Redesigning a minibinder for a Rhodococcus immunity protein

The surface this binder covers spans the face of a β-sheet, a neighboring helical region and several loops. It is rich in arginine and lysine, with glutamates, leucines and alanines among them. It belongs to an Immunity protein 52 domain-containing protein from Rhodococcus, of which the sequence here may be a single domain.

Target sequence: MERLYSNARWGGRAQTPLECAHAIRATLAGLPDIQGYYTSWRISKPEASAPEDLHPVPIADDALADYVESTALRNDRGELMPGGGFTVRFARLHDGHPVKLEIRCGADDTLGNNILLEFPHPDWASPESLDPIALRESLAAIVEPWDADYGFVITHPFRKAQGINARAARRGERPVGWLTYVGHDIDLDSAALTGLARVDETTEGVWIELHGSPSDPSFDDALTVRRALGYGN

The starting minibinder, 75 residues long: MKIKVIKKDPLLGEEKTKEVELPSDASKEDIVYAAIDAADDLGIYRLPEIYNFLMRELGKHVKIGDRLEVIIEED

Co-folded model of the target and the binder:
């Protein structure tokens, strides 16, 4: 069984370490409280090599902001890269199995910002941790505090079936997940979104759900959404 | 030529590898896209960040942080 993941994206946006810390806190607080799968997160520093190396998330916002600042992008000479932002990694272990969250934030360069959440693997996760409501709440937790432009819940094979390789991504093609969030700044032919399981328009954007299950969504539904986004099939 | 992409997970003590064959006359950009697609197959989904790094730093053995390595082996 392939692992589900979610990704939320936004363009370049300068944010201070404290602004990022507040948004990080909001993301962590917004994740669903299901059997401990998405709570009690710990910081995973680059040098971590064992579960014992994970660090508690600081309680005070200033301390979390100091950690965020310490992750600032630097060049080969150790010099701060202006506009390069921060990369903060979190992990939590459930019976020795990791759930991972990685946030790139505060960058105002052409790479932009994003959040990656790797869901528990279906081989060891309870069905409740991968329930459609939990997945939607998880995507909302990585979209809303950051005012993201685009987000999705997907498996890697479903993305590959759409032809989203490195070249397609560089052309600007975005994956269509079982669940997809499209911010209003992204061109979308909403009238073309017919025959899908659910389409919810909000003031911030459009939530799109495909028929099928999160691990096996309707590919024909994905093609409908791809056409609404203006992609060739 | 052969491109060997290695994903490391030091937290779990895991290592995964994918090898890709390319023509000996492949362009730098072709090599970079192949490496990114291999990394993607190994579960590293941050394509734009890896692209810019590799276009700048590509050589016979490139390390991207402590999680990803790209090795180019010529025939």
């Amino acid at each position: 069984m392939e692992r589900l993941y979610s990704n939320a994206r936004w363009g370049g946006r300068a944010q201070t370490p404290l602004e990022c810390a507040h948004a990080i806190r909001a993301t962590l607080a917004g994740l669903p409280d299901i059997q401990g799968y998405y709570t009690s997160w710990r910081i995973s520093k680059p040098e971590a090599s064992a579960p014992e190396d994970l660090h508690p998330v600081p309680i005070a916002d200033d301390a979390l902001a100091d950690y965020v600042e310490s992750t600032a992008l630097r060049n080969d000479r150790g010099e701060l890269m202006p506009g390069g932002g921060f990369t903060v990694r979190f992990a939590r272990l459930h019976d020795g199995h990791p759930v991972k969250l990685e946030i790139r934030c505060g960058a105002d360069d052409t790479l932009g910002n994003n959040i990656l959440l790797e869901f528990p693997h279906p081989d060891w996760a309870s069905p409740e941790s991968l329930d459609p409501i939990a997945l939607r709440e998880s995507l909302a937790a990585i979209v809303e505090p950051w005012d993201a432009d685009y987000g999705f819940v997907i498996t890697h094979p479903f993305r590959k079936a759409q032809g989203i390789n490195a070249r397609a991504a560089r052309r600007g093609e975005r994956p269509v997940g079982w669940l997809t969030y499209v911010g209003h700044d992204i061109d979308l032919d909403s009238a073309a979104l017919t025959g899908l399981a659910r389409v919810d328009e909000t003031t911030e954007g459009v939530w799109i759900e495909l028929h099928g299950s999160p691990s096996d969504p309707s590919f024909d539904d994905a093609l409908t959404v791809r056409r609404a986004l203006g992609y060739g099939n | 030529m052969k491109i060997k992409v290695i994903k490391k997970d030091p937290l779990l003590g895991e290592e995964k590898t994918k090898e890709v064959e390319l023509p000996s006359d492949a362009s730098k950009e072709d090599i970079v896209y192949a490496a990114i697609d291999a990394a993607d197959d190994l579960g590293i989904y941050r394509l734009p960040e890896i692209y810019n790094f590799l276009m700048r730093e590509l050589g016979k053995h490139v390390k991207i942080g402590d999680r990803l390595e790209v090795i180019i082996e010529e025939d």

At the outset, the binder's first helix lies along target residues H156 to R170. The following loop and second helix reach the target's sheet near Y5, E102 and R104, while binder residues 9 to 12 meet the target around S49, P98 and K100.

All the structures and binding effects described here are computed predictions, and none has been measured. Each step mutates the working design, meaning the best one so far, and is judged against it.

Step 1. With D9Q, D41N and Y45A, the design is predicted to bind far worse, and the starting sequence remains the working design. Binder D9 and D41 originally form salt bridges with target K100 and K160, and binder Y45 rests against target Y5 and H156. The mutations remove both charges and the aromatic ring at once. The mutant cannot be placed reliably on the target, so its contacts are unknown and no single loss can be blamed.

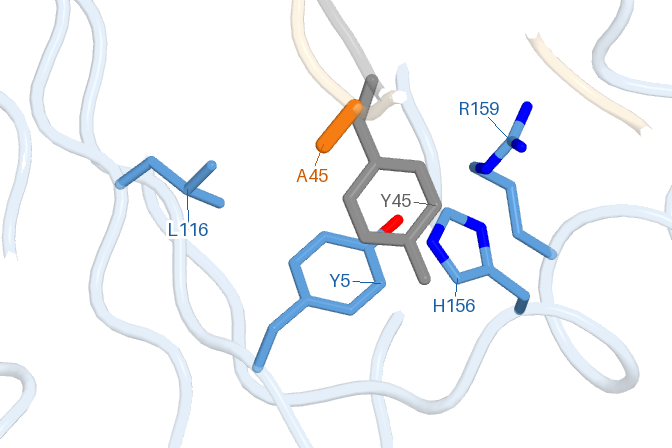
Y45A beside target Y5, L116, H156 and R159, with the old side chain in gray, the new one in orange and target residues in blue. Here and below, any dashes link polar atoms that lie close in one sampled model; the discussion ignores those that don't recur across predictions.

Step 2. Y33F and D66A together increase predicted affinity, and both enter the working design. In the binder's first helix, F33 lies against target A166, R167 and R170 just as the tyrosine does, while loop residue A66 keeps the aspartate's contact with target P46. Both mutations shed a polar group at a contact that may have little use for one. The contacts offer no clear explanation for the gain, though, and binder E49 even loses its salt bridge to target R104.

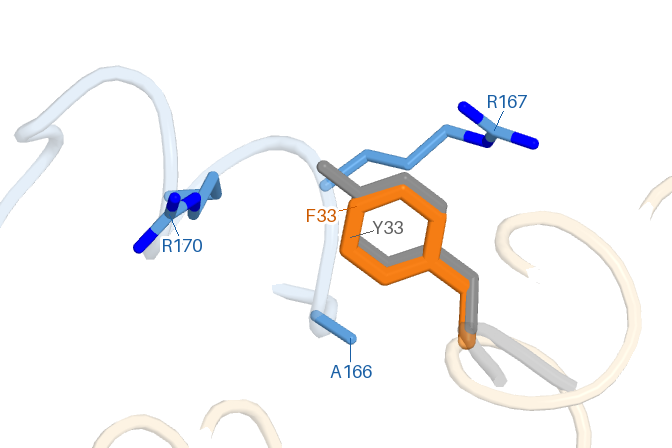
Y33F with target A166, R167 and R170.

Step 3. Combining F33Y with D40E leaves predicted affinity about the same, so neither is kept. The restored tyrosine touches the same target residues as the phenylalanine. Further along the helix, the longer E40 keeps the salt bridge to target R159 but gives up the aspartate's hydrogen bonding to target H156, which binder D41 picks up. Either aromatic ring seems acceptable at position 33, although opposing effects of the two mutations could be cancelling.

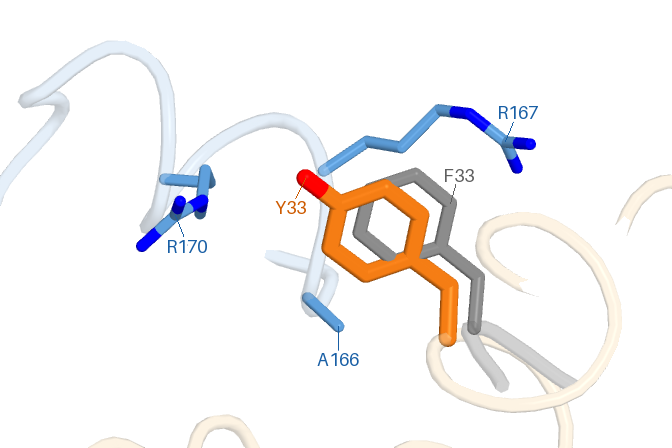
F33Y with target A166, R167 and R170.

Step 4. A design carrying D40L and F53Y is expected to be a stronger binder, and it becomes the working design. Binder L40 replaces the aspartate's hydrogen bonds and salt bridge with nonpolar contact against target H156 and R159. Binder D41 hydrogen bonds to H156, while binder K18 comes near the like-charged target K160 and binder E49 loses a hydrogen bond to target N114. A histidine ring and an arginine's carbon chain can make a good seat for leucine, which is also cheaper to strip of water than aspartate. That is a plausible source of the gain, but position 53, in the second helix, could help indirectly despite having no consistent target contact with either side chain.

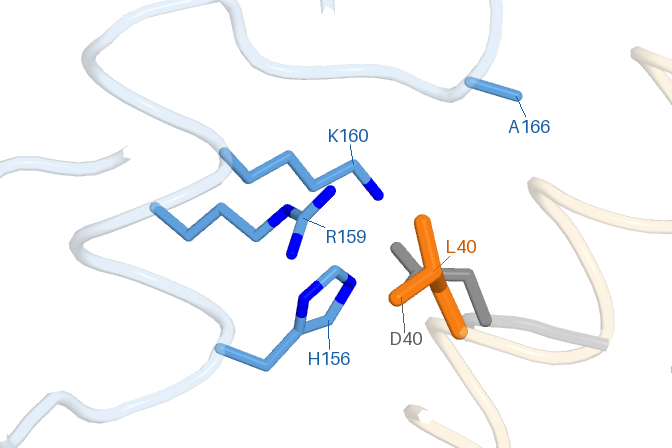
D40L among target H156, R159, K160 and A166.

Step 5. Predicted affinity decreases sharply with L11N, L40V and E49R, which are discarded. Binder N11 hydrogen bonds to target S44 and the backbone of target K45, and still touches L54, but loses the leucine's contact with A50. The shorter V40 reaches target H156 but no longer R159. Binder R49 touches target L111 and brings a positive charge close to target R104. Binder P10, Y45 and R46 lose contacts too. Reduced nonpolar contact and charge repulsion probably outweigh the new hydrogen bonds.

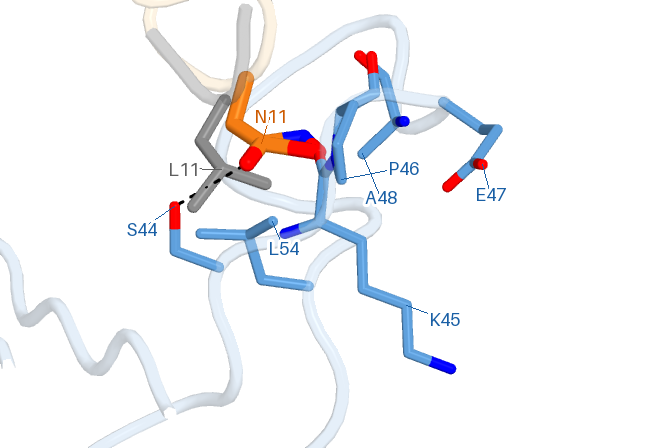
L11N near target S44, K45, P46, A48 and L54, with the old binder overlaid on the new pose.

Step 6. After L12E, V62T and R67N, the design is predicted to bind better, and all three are carried forward. Binder E12 keeps the leucine's loop contact with target P98 and adds a salt bridge to target R3. Strand position 62 has no lasting target contact before or after, and N67 gives up the arginine's hydrogen bond to target S44. Binder E49 regains its hydrogen bond to target N114. Adding an acid and removing an arginine may suit this basic surface, but the step cannot show which mutation matters.

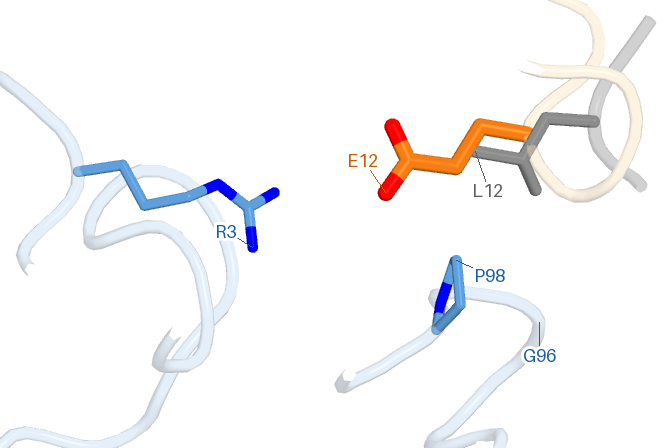
L12E with target R3, G96 and P98.

Step 7. The pair D41S and E49Y is expected to make a much weaker binder, so the working design stands. Binder S41 only grazes target H156, without the aspartate's hydrogen bond there or its salt bridge to target K160. Binder Y49 leaves the glutamate's partners, target R104 and N114, and merely brushes L111. Binder Y45 also slips off target H156. Both acids sit beside basic residues and hydrogen-bond donors, and neither replacement appears to make up for what is lost.

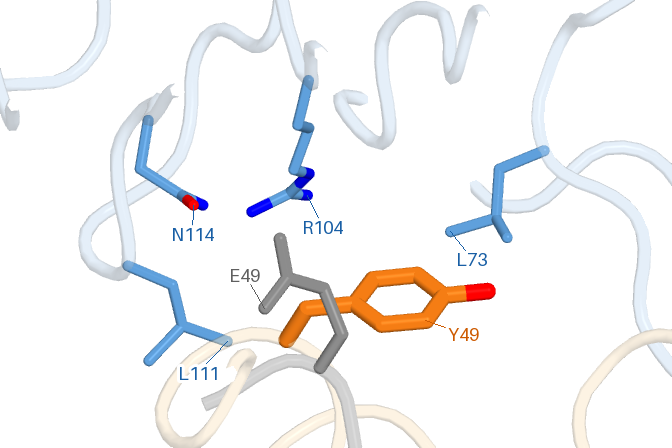
E49Y with target L73, R104, L111 and N114.

Step 8. On its own, E57N makes little difference to predicted affinity and is not adopted. Binder E57, in the second helix, sits near the similarly charged target D76, whereas asparagine makes no persistent contact. Removing a repulsion sounds useful, but this one may be too exposed to water to cost much.

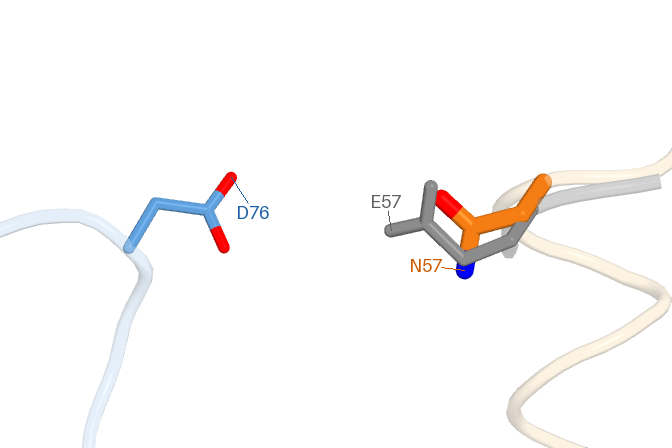
E57N near target D76.

Step 9. The single mutation Y45P causes a large decrease in predicted affinity and is rejected. Like the tyrosine, the proline touches target Y5, L116 and H156, and its backbone adds a hydrogen bond to target R159. Binder G43 and L47 gain contacts as well, but binder L40 and D41 both lose their hold on H156. Proline is smaller and restricts the backbone, so it probably fills the site less well while rearranging the loop and the neighboring helix end. Touching the same residues evidently does not guarantee the same fit.

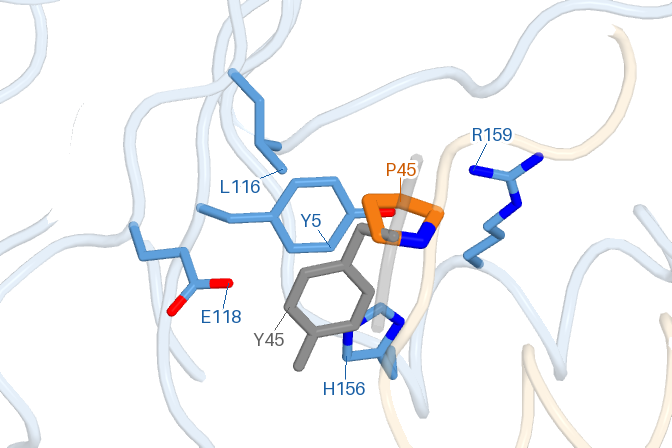
Y45P among target Y5, L116, E118, H156 and R159.

Step 10. With P10G and D41I, the design is predicted to bind much worse, and both are dropped. In the working design, binder P10 rests against target S49, and binder D41 engages target H156 and K160. The mutant yields no trustworthy bound structure. Glycine may loosen the loop, and isoleucine cannot supply the aspartate's polar interactions. This is another steep decline that involves losing D41, though always in company with other mutations.

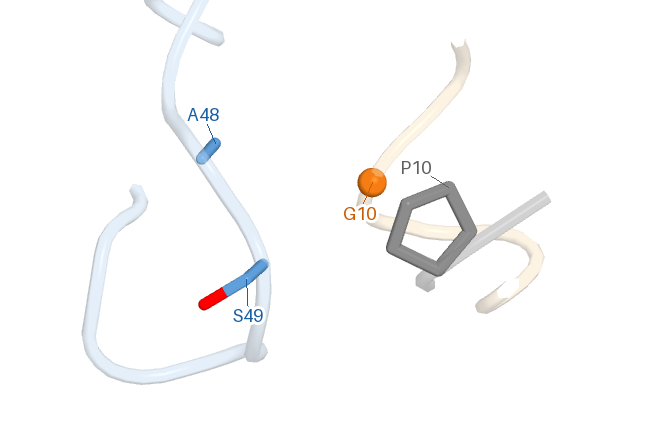
P10G near target A48 and S49.

Step 11. E12S and L40D decrease predicted affinity greatly, and the working design is retained. The small S12 loses touch with target R3 and P98. Binder D40 recovers its hydrogen bonds to target H156 and its salt bridge to R159 in place of the leucine's nonpolar contact. Together with step 4, this suggests that leucine suits position 40 better than aspartate, however attractive those polar bonds look. The lost contacts at position 12 may also account for much of the drop.

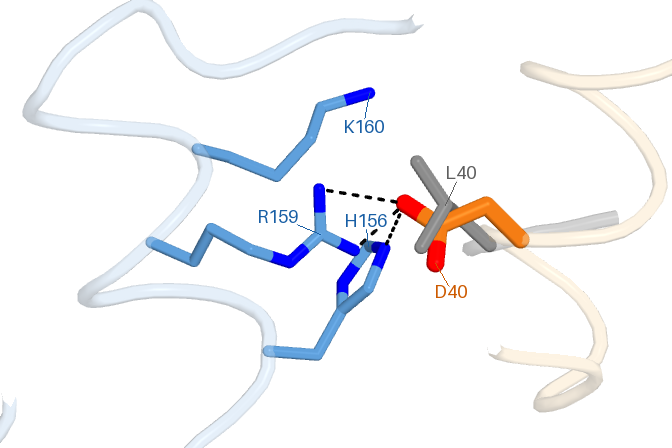
L40D with target H156, R159 and K160.

Step 12. Introducing F33R and R46H gives what is expected to be a far weaker binder, and neither stays. Binder R33 still touches target A166, but now sets its positive charge beside target R167 and R170, where the ring lay comfortably. Binder H46 remains against target E102 without the arginine's salt bridge or its hydrogen bonds to the E102 backbone and target N114. Binder D30 also loses its salt bridge to target R167, and binder Y45 its contact with target H156. Charge seems to matter locally, with arginine suiting the acidic spot on the sheet and clashing with the basic helix.

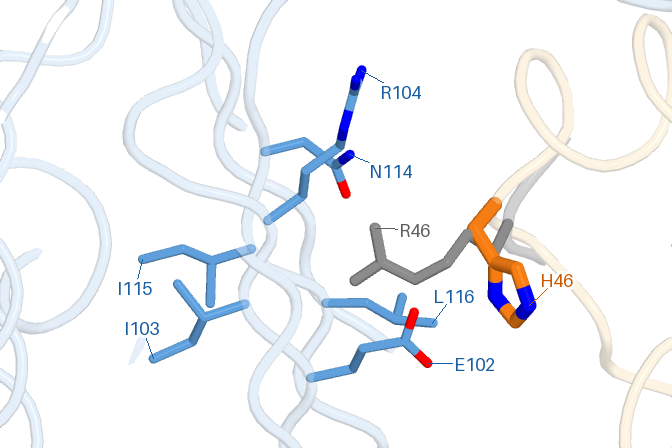
R46H with target E102, R104, N114 and L116.

Step 13. L47E alone increases predicted affinity and joins the working design. At the start of the binder's second helix, leucine makes only glancing contact with target R159, while glutamate forms a salt bridge with it. With no other mutation present, the gain belongs to this one. The likely reason is that an underused nonpolar side chain gives way to a charge partner for R159, which has lacked one since D40 became leucine.

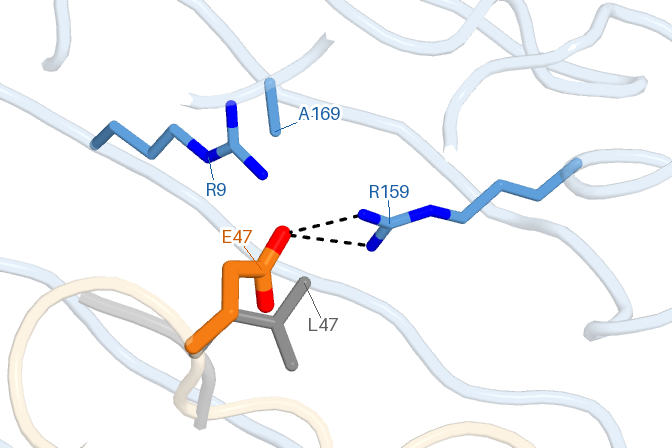
L47E with target R9, R159 and A169.

Step 14. The trio D37V, E49Q and Y51Q is predicted to bind far worse and is set aside. Binder V37 cannot make the aspartate's hydrogen bond to the backbone of target A166. Binder Q49 lies against target R104 but loses the hydrogen bond to N114, and Q51 only skims target A169 where the tyrosine leaned on R170. The whole binder shifts: its E47 and P48 meet target R9, while its D30 and F33 let go of target R167. The original side chains may jointly hold it in register along the target's helix.

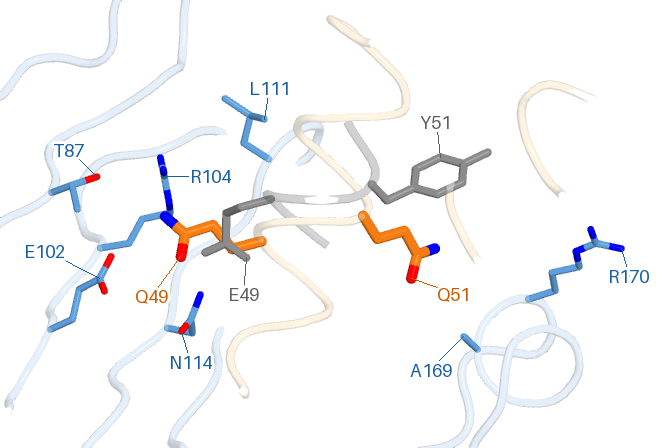
E49Q and Y51Q with target R104, N114, A169 and R170.

Step 15. Predicted affinity is essentially unchanged by E12L, so the working design keeps E12. Both side chains rest against target P98, and the glutamate's earlier salt bridge to target R3 is no longer evident even before the mutation. Charge therefore seems unimportant here, which hints that the gain in step 6 owes more to V62T or R67N. Reaching P98, as serine does not, may be what counts.

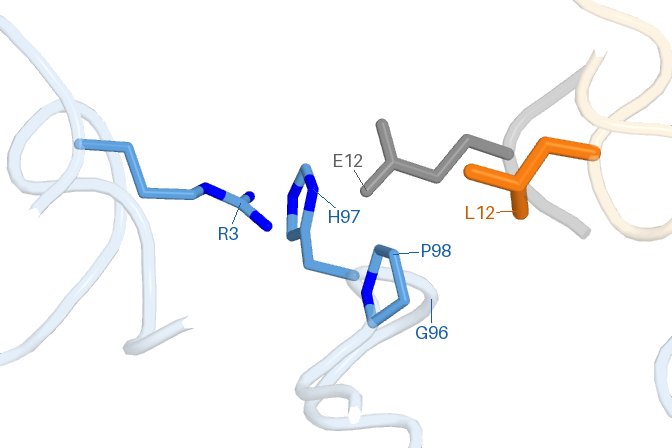
E12L with target R3, G96, H97 and P98.

Step 16. Y45L with R46N is expected to be a weaker binder, and the pair is not kept. Binder L45 holds on to target Y5 and L116 but exchanges H156 for E118. Binder N46 hydrogen bonds to target E102 in place of the arginine's salt bridge, and no longer sets a positive charge near target R89. The decline is clear, though milder than with the other mutations at these positions, perhaps because a sizable nonpolar side chain and a polar link to E102 both survive.

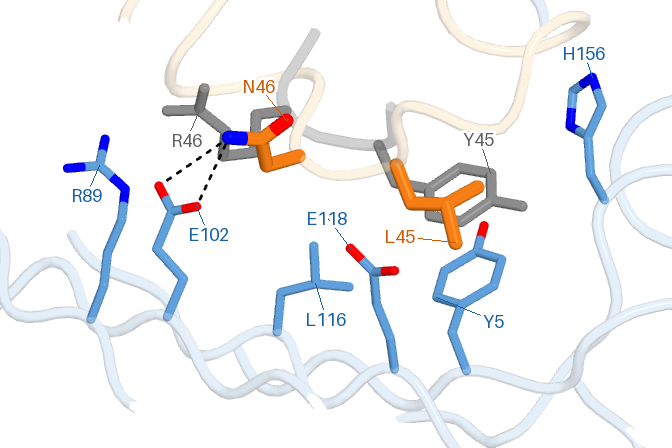
Y45L and R46N with target Y5, R89, E102, L116, E118 and H156.

Step 17. Predicted affinity decreases steeply with Y45P and R46D, leaving the working design as it is. Binder P45 touches target Y5 and L116 but misses H156. Binder D46 abandons target E102, whose charge it now shares, and forms a salt bridge with target R159 instead. Proline alone causes a large drop in step 9, so the aspartate's own effect is unclear, but its new salt bridge does not rescue the design.

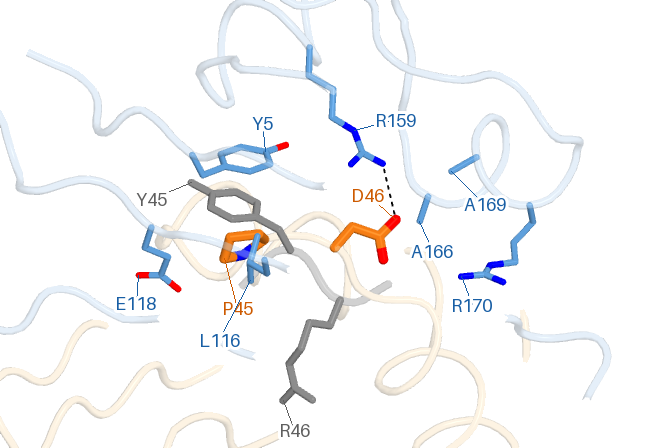
Y45P and R46D with target Y5, L116, E118 and R159.

The best design overall is the one from step 13. It carries L12E, Y33F, D40L, L47E, F53Y, V62T, D66A and R67N, is predicted to bind far better than the start, and has a confidently modelled interface.

Final sequence: MKIKVIKKDPLEGEEKTKEVELPSDASKEDIVFAAIDAALDLGIYREPEIYNYLMRELGKHTKIGANLEVIIEED

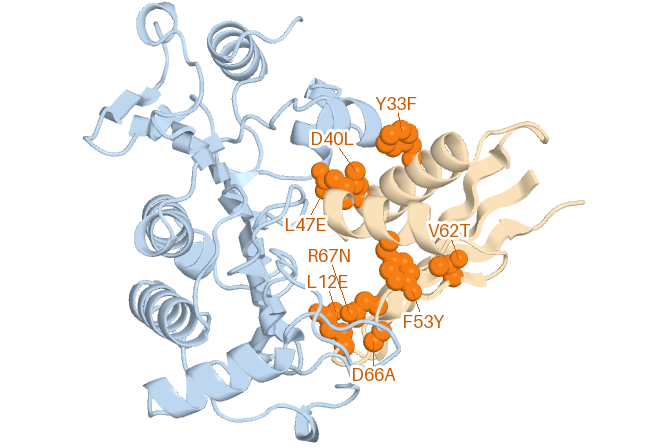
The final complex, with the target in pale blue, the binder in pale orange and side chains that differ from the start as orange spheres.

The predictions favor a binder that lays nonpolar side chains against this target's arginines and histidine, with acids nearby to meet its positive charges. That means an aromatic ring at binder position 33 against target A166, R167 and R170, leucine at 40 against H156 and R159, and tyrosine at 45 against Y5, L116 and H156. Glutamate at 47 pairs with target R159, and arginine at 46 with target E102. Only the choices at 45 and 47 are backed by single mutations, and the rest are inferred from combinations.

The best design also keeps binder acids D9, D30 and D41 opposite target K100, R167 and K160, with D37 and E49 hydrogen bonding to the target's A166 backbone and N114. Binder P10, L11, I36 and Y51 supply further nonpolar contact, and position 12 accepts either leucine or glutamate against target P98.

The predictions argue against proline at binder position 45 and, less directly, against positive charge at 33 or 49, smaller side chains at 40, and giving up D41 or R46. They also caution against trading a snug nonpolar contact for extra hydrogen bonds, which can accompany a design expected to bind much more weakly.